The target is the bacterial cell filamentation protein Fic, or possibly one domain of it. The site is a largely hydrophobic surface built mostly from helices, with charged side chains along its edges.

Target sequence: MHEQFEAIHPFLDGNGRLGRLLITLFLIERGRLPQPLLYLSSYIEAHRQDYYDLLQRVRTLGDWMSWLRFFITGVTEIALEAVGQAGRLMDLREQFRARLRDKAKALALLDELFLNPYMSVSRAEHLLKVSNPTARQAVMLLQRRGMLEEIIERTWGKLYLAKPIMETIEFKGKDN

The starting design is a 64-residue minibinder that lays two helices across this site: MSSEREREREERRARNRELIQRFLRLLEKPLDSNPSSRPGSLEDQYEFLKEIAAVSRDIREALR

Predicted starting complex, target first:
Amino acid sequence: MHEQFEAIHPFLDGNGRLGRLLITLFLIERGRLPQPLLYLSSYIEAHRQDYYDLLQRVRTLGDWMSWLRFFITGVTEIALEAVGQAGRLMDLREQFRARLRDKAKALALLDELFLNPYMSVSRAEHLLKVSNPTARQAVMLLQRRGMLEEIIERTWGKLYLAKPIMETIEFKGKDN
Amino acid sequence: MSSEREREREERRARNRELIQRFLRLLEKPLDSNPSSRPGSLEDQYEFLKEIAAVSRDIREALR
């Protein structure tokens, strides 16, 4: 990692912003986003051989243009995919909000599900700052409306998942 | 070389510099904010991603 960074050093010294671009995208992908909407490392993983070959060409031939084209193509493709995912999530959220109009506590939980699709009554209690029975009523309303599904049946700390949200996150475009 | 051709080349270079600077500024926004802050709403994330996609696509075309 460090030696590869040094190999592209002349480019960084001419405009250090490209190296900061790589660090920025890496930090975004590692969890600065609440959802995995931008996965540059998954693009690099899918094109690992090309990535290493192009870095070698930078070192041996000074071929920065081929590397930059590869990198920008990857950023463009991942960003376009992430835009689609975010758009579908916003559409789903508005559909669910319309079905919960006048249910303020359920709406507040719904908005949190788009940041983290897992829920428990205890978490709802803390998010809403209400009593346990009141939080339970809001969670059960979401379950009745098909927005939450119990994923583990236990007597303690039932865990719920917003399966429609999760399926939207996992959708990779057409025909999936 | 004609002054019209040279002017067109200068305009293209200026546009390419602006695209690259805009792209880098977009990517630096999360680093300039409080690192412990989470990203904004879905709308904020959507608009940010749209701008990244648009500018990166324009850069890709400029590099063809």

All structures and changes in binding described here come from computation, and none was measured in the lab. Every mutation is in the binder, and each variant is compared with its parent, the best design up to that point.

## Positions 24, 30 and 49

In the starting binder, Leu24 touches target Arg17 and Leu21, Pro30 grazes target Arg32, and Leu49 meets target Leu38 and Ala82. Does the Leu24→Met + Pro30→Gly + Leu49→Asn variant still hold onto the target as well as before?

Yes, and it is predicted to hold on even better, so it becomes the parent. The binder repositions, with Met24 against target Phe11 and Arg17 and Asn49 against target Ala79 and Ala82. Gly30 forms a backbone hydrogen bond with target Leu38. Removing proline's rigid ring may permit this fit, though no mutation can be credited alone.

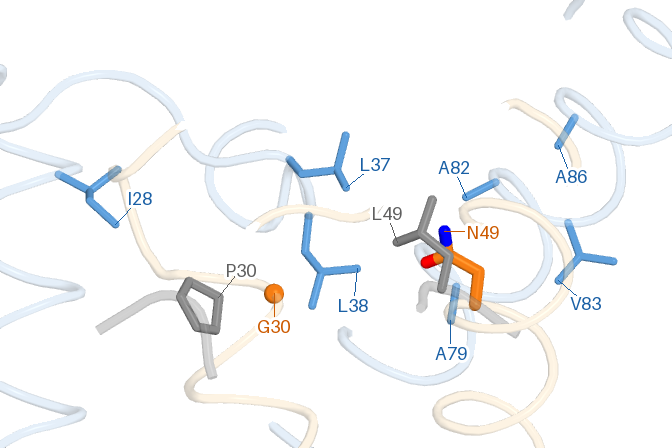
Leu49→Asn and Pro30→Gly near target Leu38, Ala79 and Ala82, with old side chains gray, new ones orange and target residues blue. Dashes in these pictures mark polar contacts in a single prediction; the discussion ignores those that don't recur across predictions.

## Positions 13, 25 and 28

Binder Arg13 forms a salt bridge with target Glu6. Binder Glu28 forms another with target Arg17, which binder Arg25 only brushes. True or false: Arg13→Tyr + Arg25→Gly + Glu28→Gly makes a weaker binder?

True, it is predicted to be weaker. None of the new residues keeps a stable contact, and the binder shifts. Losing both charge pairs probably costs it, and two glycines may also loosen the helix.

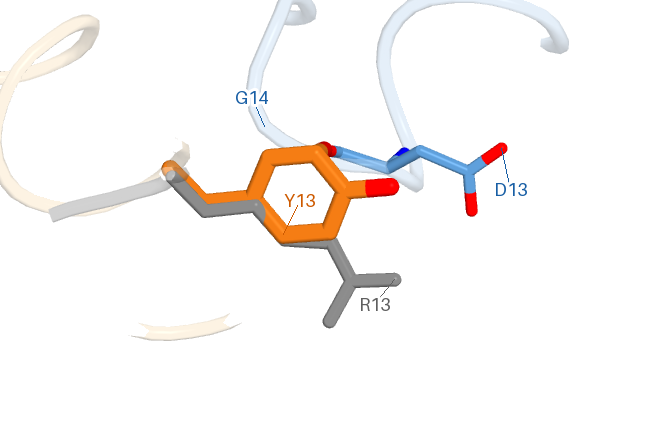
Arg13→Tyr near target Asp13 and Gly14, with the old binder laid onto the new pose.

## Positions 27, 60 and 62

Binder Leu27 rests against target Leu21 and Phe71, Arg60 touches target Thr73, and Ala62 has no lasting contact. How does Leu27→Phe + Arg60→Leu + Ala62→Thr look for binding?

Poor; modelled binding deteriorates. Phe27 reaches target Thr24, Leu37 and Phe71, Leu60 meets target Arg69, Ile72 and Thr73, and Thr62 stays unengaged. Binder Phe23 and Met24 both lose target Phe11, so the bulkier ring may be displacing the first helix.

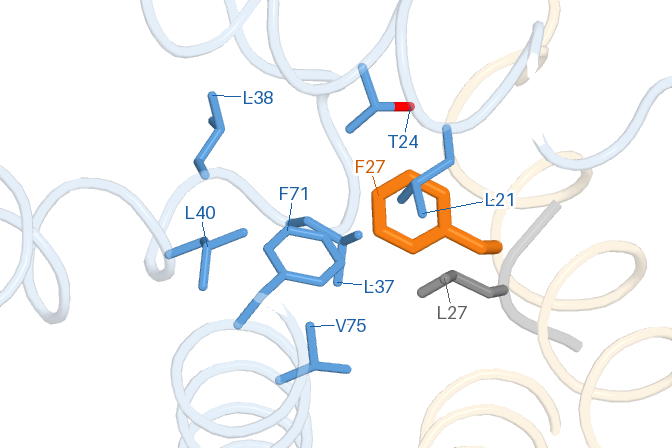
Leu27→Phe among target Leu21, Thr24, Leu37 and Phe71.

## Positions 46, 53 and 56

Binder Tyr46 covers target Val83, Ala86, Gly87 and Met90. Ala53 touches target Ala79 and Leu80, and Ser56 hydrogen-bonds to target Thr76. Is Tyr46→Phe + Ala53→Ile + Ser56→Lys deleterious to binding?

Yes, severely so in the prediction. The variant cannot be placed reliably, so its contacts are unknown. Two larger side chains may crowd a closely fitting helix face, and the lost tyrosine hydroxyl could also matter.

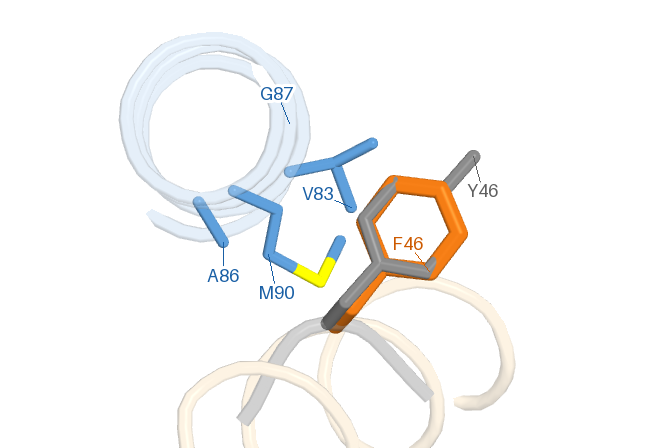
Tyr46→Phe with target Val83, Ala86, Gly87 and Met90.

## Positions 23, 45 and 49

Binder Phe23 touches target Phe11, Phe71, Ile72 and Val75, Gln45 meets target Leu37, and Asn49 lies against target Ala79 and Ala82. Will Phe23→Leu + Gln45→His + Asn49→Met let the binder engage the target more strongly?

No, it is expected to engage about as strongly, and the parent stays. Leu23 only skims target Ile72 and Val75, while His45 meets target Pro34 and Pro36 and Met49 adds Pro36. Gains and losses may cancel, or the aromatic ring may simply be dispensable.

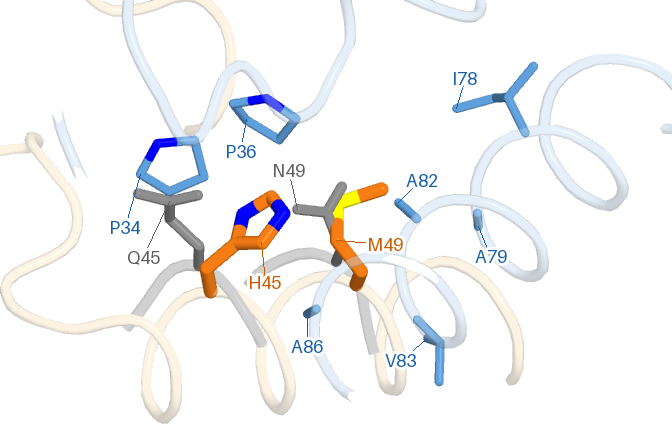
Asn49→Met and Gln45→His near target Pro34, Pro36, Ala79 and Ala82.

## Positions 31, 42 and 64

Binder Leu31 touches target Pro36, Leu42 sits against target Leu89, Met90 and Phe114, and Arg64 grazes target Arg69. Which binds more strongly, Leu31→Thr + Leu42→Glu + Arg64→Trp or the parent?

Neither; they are computed to be about equivalent, and the parent stays. Thr31 meets target Leu21. Glu42 leaves the hydrophobic patch, and binder Glu43 loses its salt bridge to target Arg93. Trp64 spreads over target Ile8, Met65, Leu68, Arg69 and Ile72, perhaps compensating.

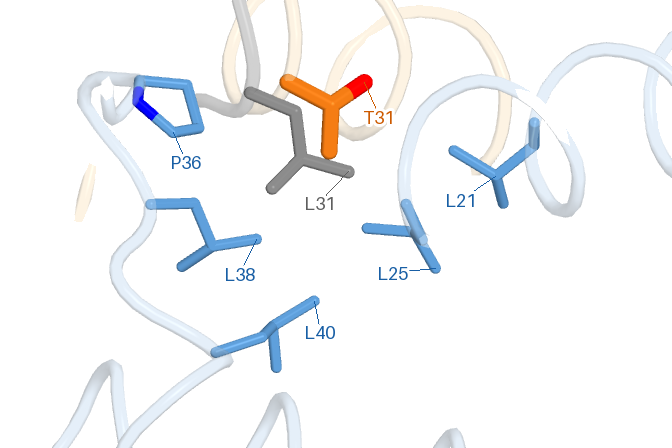
Leu31→Thr near target Leu21, Leu25 and Pro36.

## Positions 27, 42 and 43

Binder Leu27 touches target Leu21 and Phe71, and Leu42 touches target Leu89, Met90 and Phe114. Glu43 meets target Met90 and pairs with Arg93. Does the Leu27→Arg + Leu42→Tyr + Glu43→Asp variant hold on as well as the parent?

No, it is predicted to hold on far less well. The binder moves, Arg27 finds no stable partner, and the shorter Asp43 loses the salt bridge. Tyr42 retains leucine's contacts and hydrogen-bonds to the backbone of target Phe114. A charge in the hydrophobic spot at 27 is the likeliest problem.

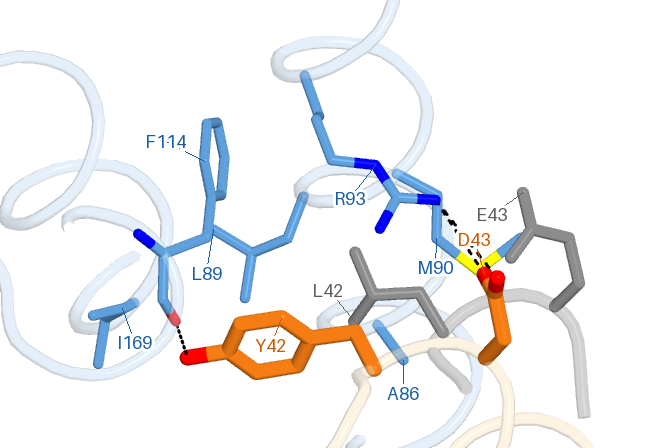
Leu42→Tyr and Glu43→Asp beside target Leu89, Met90, Arg93 and Phe114.

## Positions 50, 60 and 63

Binder Lys50 brushes target Val83, and Arg60 touches target Thr73. Leu63 contacts target Ala7 and Met65, with a backbone hydrogen bond to target Arg69. True or false: Lys50→Phe + Arg60→Ala + Leu63→Val weakens binding?

True, by prediction. Phe50 gains no real packing, and Ala60 hardly reaches target Ile72. Val63 keeps the hydrogen bond but trades its other partners for target Ile8. The shorter side chains probably fill this end of the site less well.

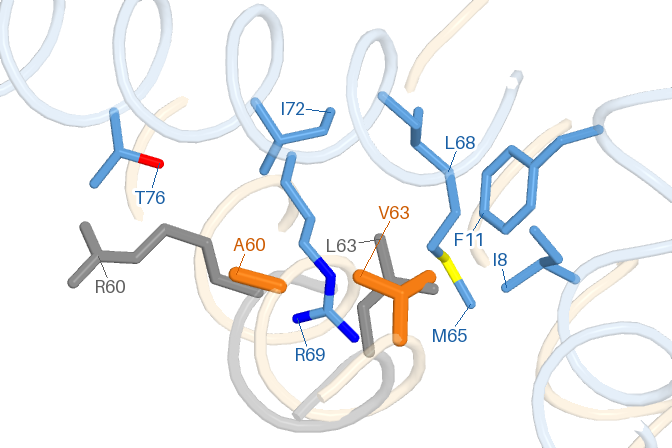
Leu63→Val and Arg60→Ala near target Ile8, Met65, Arg69 and Ile72.

## Positions 20, 56 and 60

Binder Ile20 lies against target Pro10 and Phe11, Ser56 hydrogen-bonds to target Thr76, and Arg60 touches target Thr73. How does Ile20→Leu + Ser56→Ala + Arg60→Leu look for binding?

Unremarkable, with predicted binding about unchanged, so the parent stays. Leu20 keeps the same partners, Ala56 touches target Thr76 without the hydrogen bond, and Leu60 meets target Ile72. The bond seems either minor or offset by the leucines.

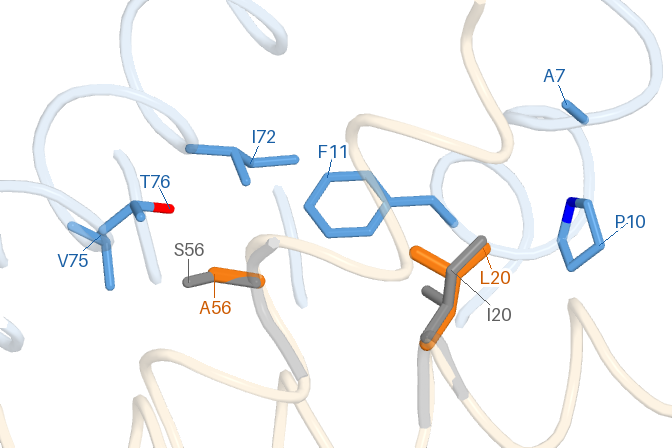
Ile20→Leu and Ser56→Ala with target Pro10, Phe11 and Thr76.

## Positions 31, 53 and 63

Binder Leu31 touches target Pro36, Ala53 meets target Ala79 and Leu80, and Leu63 meets target Ala7, Met65 and Arg69. Is Leu31→Ile + Ala53→Ser + Leu63→Val deleterious?

Yes, it is modelled as deleterious. Ile31 only skims target Pro34, Ser53 brings a hydroxyl to the same nonpolar partners, and Val63 loses target Ala7. Both variants with Val63 fall behind, suggesting that short, branched valine suits this helix position poorly, though it is never tested alone.

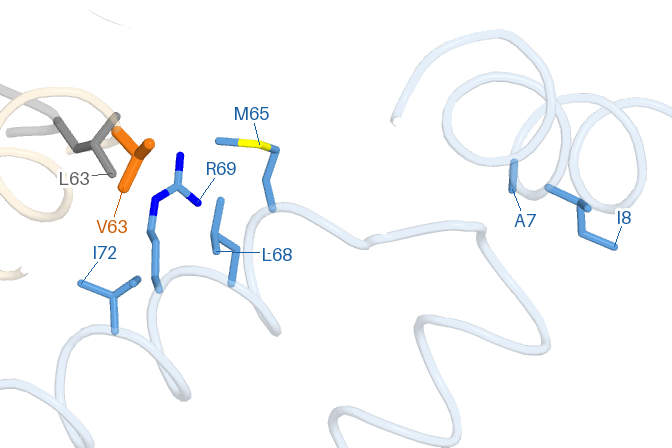
Leu63→Val near target Ala7, Met65 and Arg69.

## Positions 23, 46 and 60

Binder Phe23 nestles among target Phe11, Phe71, Ile72 and Val75. Tyr46 spans target Val83, Ala86, Gly87 and Met90, and Arg60 touches target Thr73. Will Phe23→Lys + Tyr46→Gln + Arg60→Tyr strengthen engagement?

No, the variant is expected to engage far less strongly. The binder shifts, and Lys23 has no lasting contact. Gln46 loses target Gly87 but hydrogen-bonds to the backbone of Val83, while Tyr60 meets target Arg69 and Ile72. The hydrophobic cluster probably disfavors lysine's charge, and glutamine lacks tyrosine's broad face.

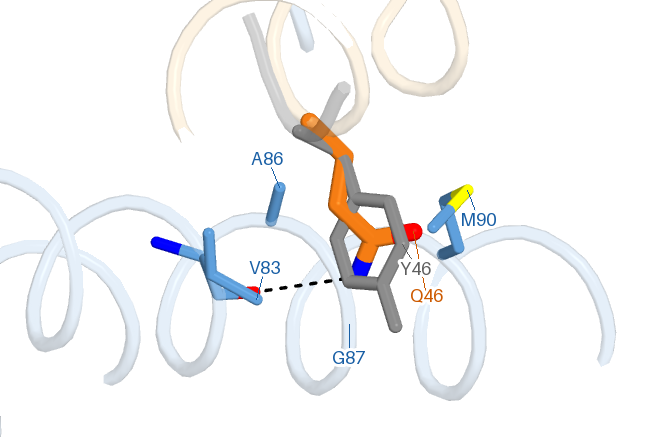
Tyr46→Gln against target Val83, Ala86, Gly87 and Met90.

## Positions 21, 46 and 49

Binder Gln21 grazes target Arg17, Tyr46 covers the patch from target Val83 to Met90, and Asn49 touches target Ala79 and Ala82. Which binds more strongly, Gln21→Lys + Tyr46→Asp + Asn49→Gln or the parent?

The parent is predicted to be much stronger. No dependable arrangement emerges for the variant. Aspartate would put a short, charged side chain on a nonpolar surface, a plausible cause, and Lys21 might also repel target Arg17.

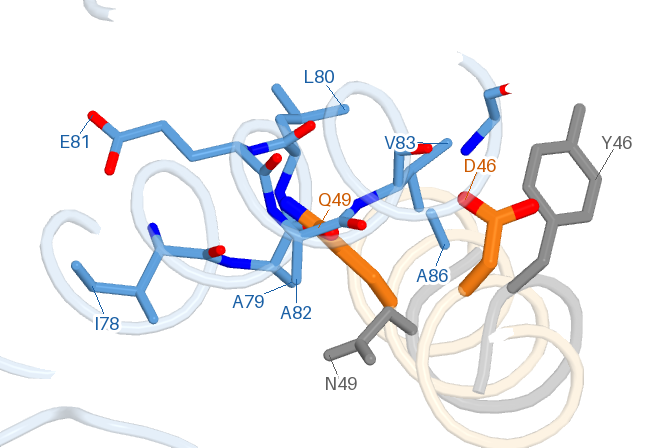
Asn49→Gln and Tyr46→Asp near target Ala79, Ala82, Val83 and Ala86, with the variant laid onto the parent's pose.

## Positions 43, 53 and 63

Binder Glu43 touches target Met90 and pairs with Arg93. Ala53 meets target Ala79 and Leu80, and Leu63 meets target Ala7, Met65 and Arg69. Does the Glu43→Pro + Ala53→Val + Leu63→Met variant hold on as well as before?

Yes, about as well in the model, and the parent stays. Pro43 keeps target Met90 without the salt bridge, and Val53 keeps alanine's partners. Met63 reaches target Ile8, Met65, Leu68 and Arg69, so its flexible hydrophobic chain may offset the lost charge pair.

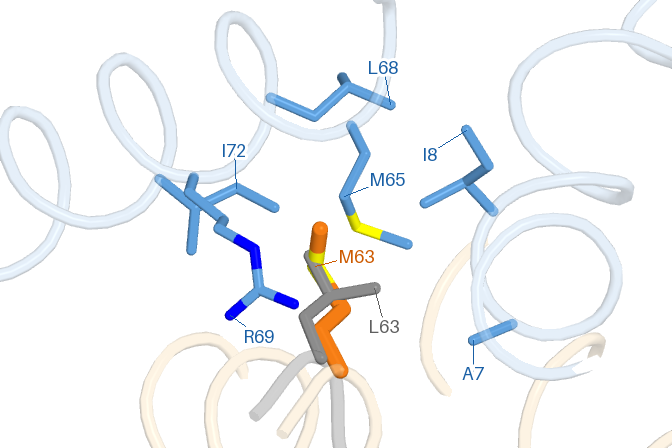
Leu63→Met among target Ile8, Met65, Leu68 and Arg69.

## Positions 28, 42 and 45

Binder Glu28 pairs with target Arg17, Leu42 touches target Leu89, Met90 and Phe114, and Gln45 meets target Leu37. True or false: Glu28→Leu + Leu42→Gln + Gln45→Arg makes a weaker binder?

True, it is predicted to be much weaker. Leu28 has no stable partner, Gln42 loses target Phe114, and Arg45 makes only glancing contacts. Both variants lacking Glu28 fall behind, which suggests that its salt bridge matters.

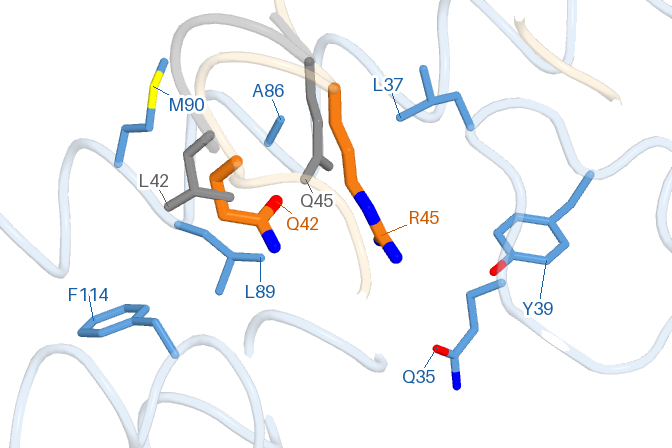
Leu42→Gln and Gln45→Arg near target Leu37, Leu89, Met90 and Phe114.

## Positions 30, 43 and 63

Binder Gly30 shares a backbone hydrogen bond with target Leu38. Glu43 meets target Met90 and Arg93, and Leu63 meets target Ala7, Met65 and Arg69. How does Gly30→Asp + Glu43→Leu + Leu63→Ser look for binding?

Very poor; computed binding deteriorates sharply, and the binder's placement is too uncertain to read contacts. Aspartate may not fit where glycine approaches the target backbone, and serine gives up hydrophobic bulk at 63.

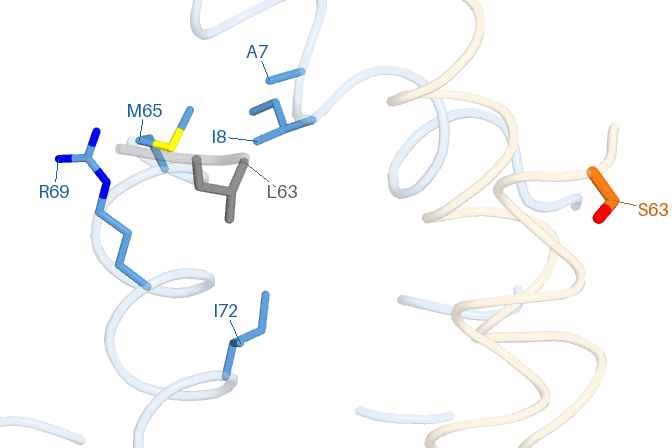
Leu63→Ser near target Ala7, Met65 and Arg69, with the variant laid onto the parent's pose.

## Positions 20, 23 and 60

Binder Ile20 touches target Pro10 and Phe11, Phe23 contacts target Phe11, Phe71, Ile72 and Val75, and Arg60 meets target Thr73. Is Ile20→Leu + Phe23→Leu + Arg60→Leu deleterious?

No; it is predicted to be advantageous and becomes the parent. Leu20 meets target Ile8 and Phe11, Leu23 lightly touches target Ile72 and Val75, and Leu60 rests on Ile72. Binder Met24 and Leu31 gain target Leu21, so a smaller residue at 23 may let the helix settle. Leu20 and Leu60 gave no gain alongside Ala56, nor did Leu23 in other company, so the combination may matter.

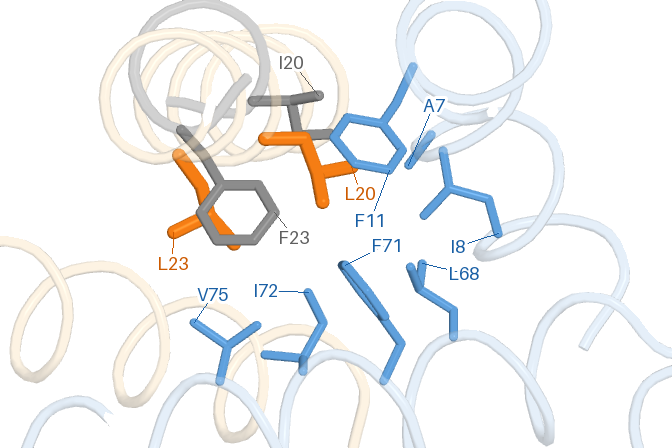
Ile20→Leu and Phe23→Leu among target Ile8, Phe11, Ile72 and Val75.

## Positions 17, 31 and 63

In the new parent, binder Arg17 touches target Pro10, and Leu31 meets target Leu21, Leu25 and Leu37. Leu63 contacts target Met65 and Leu68, with backbone hydrogen bonds to target Gln4 and Arg69. Will Arg17→Leu + Leu31→Phe + Leu63→Trp let the binder engage more strongly?

No, it is expected to engage less strongly. Leu17 moves to target Phe11, and Phe31 trades target Leu25 for Thr24. Trp63 adds target Ile8 and Ile72, while binder Ile59 loses Ile72. The broader contacts do not readily explain the decline.

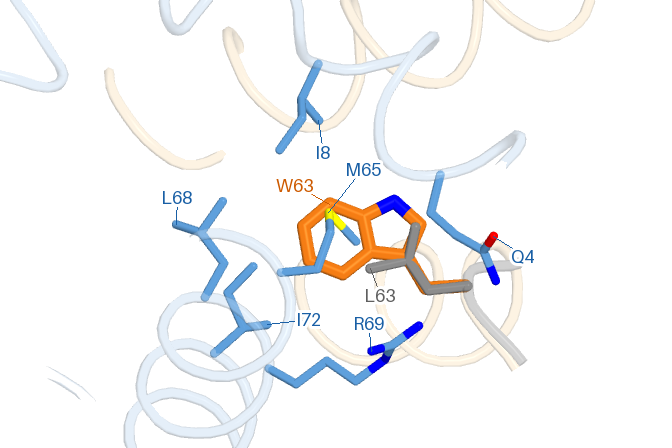
Leu63→Trp among target Gln4, Ile8, Met65, Leu68, Arg69 and Ile72.

## Which design comes out best?

The best design carries Leu24→Met + Pro30→Gly + Leu49→Asn and Ile20→Leu + Phe23→Leu + Arg60→Leu. It is predicted to bind far better than the starting design, with a confidently modelled interface.

Its sequence: MSSEREREREERRARNRELLQRLMRLLEKGLDSNPSSRPGSLEDQYEFNKEIAAVSRDILEALR

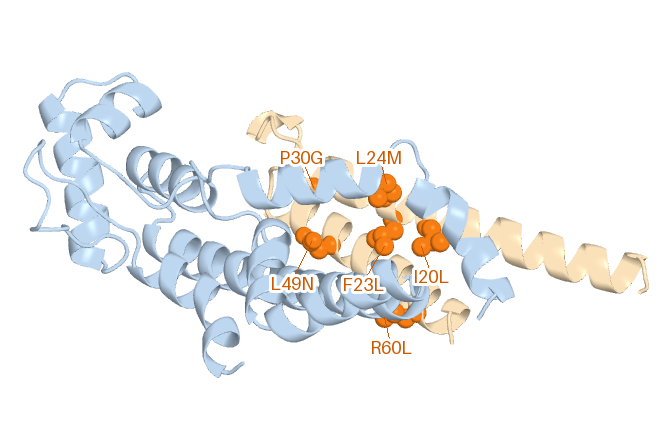
The final complex, with the target pale blue, the binder pale orange and side chains that differ from the start as orange spheres.

## What does this target want from a binder?

Mutations always come in groups, so preferences at single positions are inferences. On the binder's first helix, the predictions favor medium hydrophobic side chains, Leu20, Leu23, Met24, Leu27 and Leu31, over the surface around target Phe11, Leu21, Leu37 and Val75. They also favor glycine at 30, and Arg13 and Glu28 as partners for target Glu6 and Arg17.

On the second helix, they favor Tyr46 over target Val83 to Met90, since every variant replacing it fares far worse. Small residues suit 53 and 56, near target Leu80 and Thr76. Leucine suits 60, beside target Ile72, and leucine or methionine suits 63, beside target Met65 and Leu68. Binder Leu42 and the salt bridge from Glu43 appear negotiable, at least alongside other mutations.

The predictions argue against positive charge at 23 or 27, aspartate at 30 or 46, a long side chain at 56, and short ones at 63. Larger aromatic rings at 27, 31 or 63 bring no predicted gain in the combinations tried, even where they touch more of the target.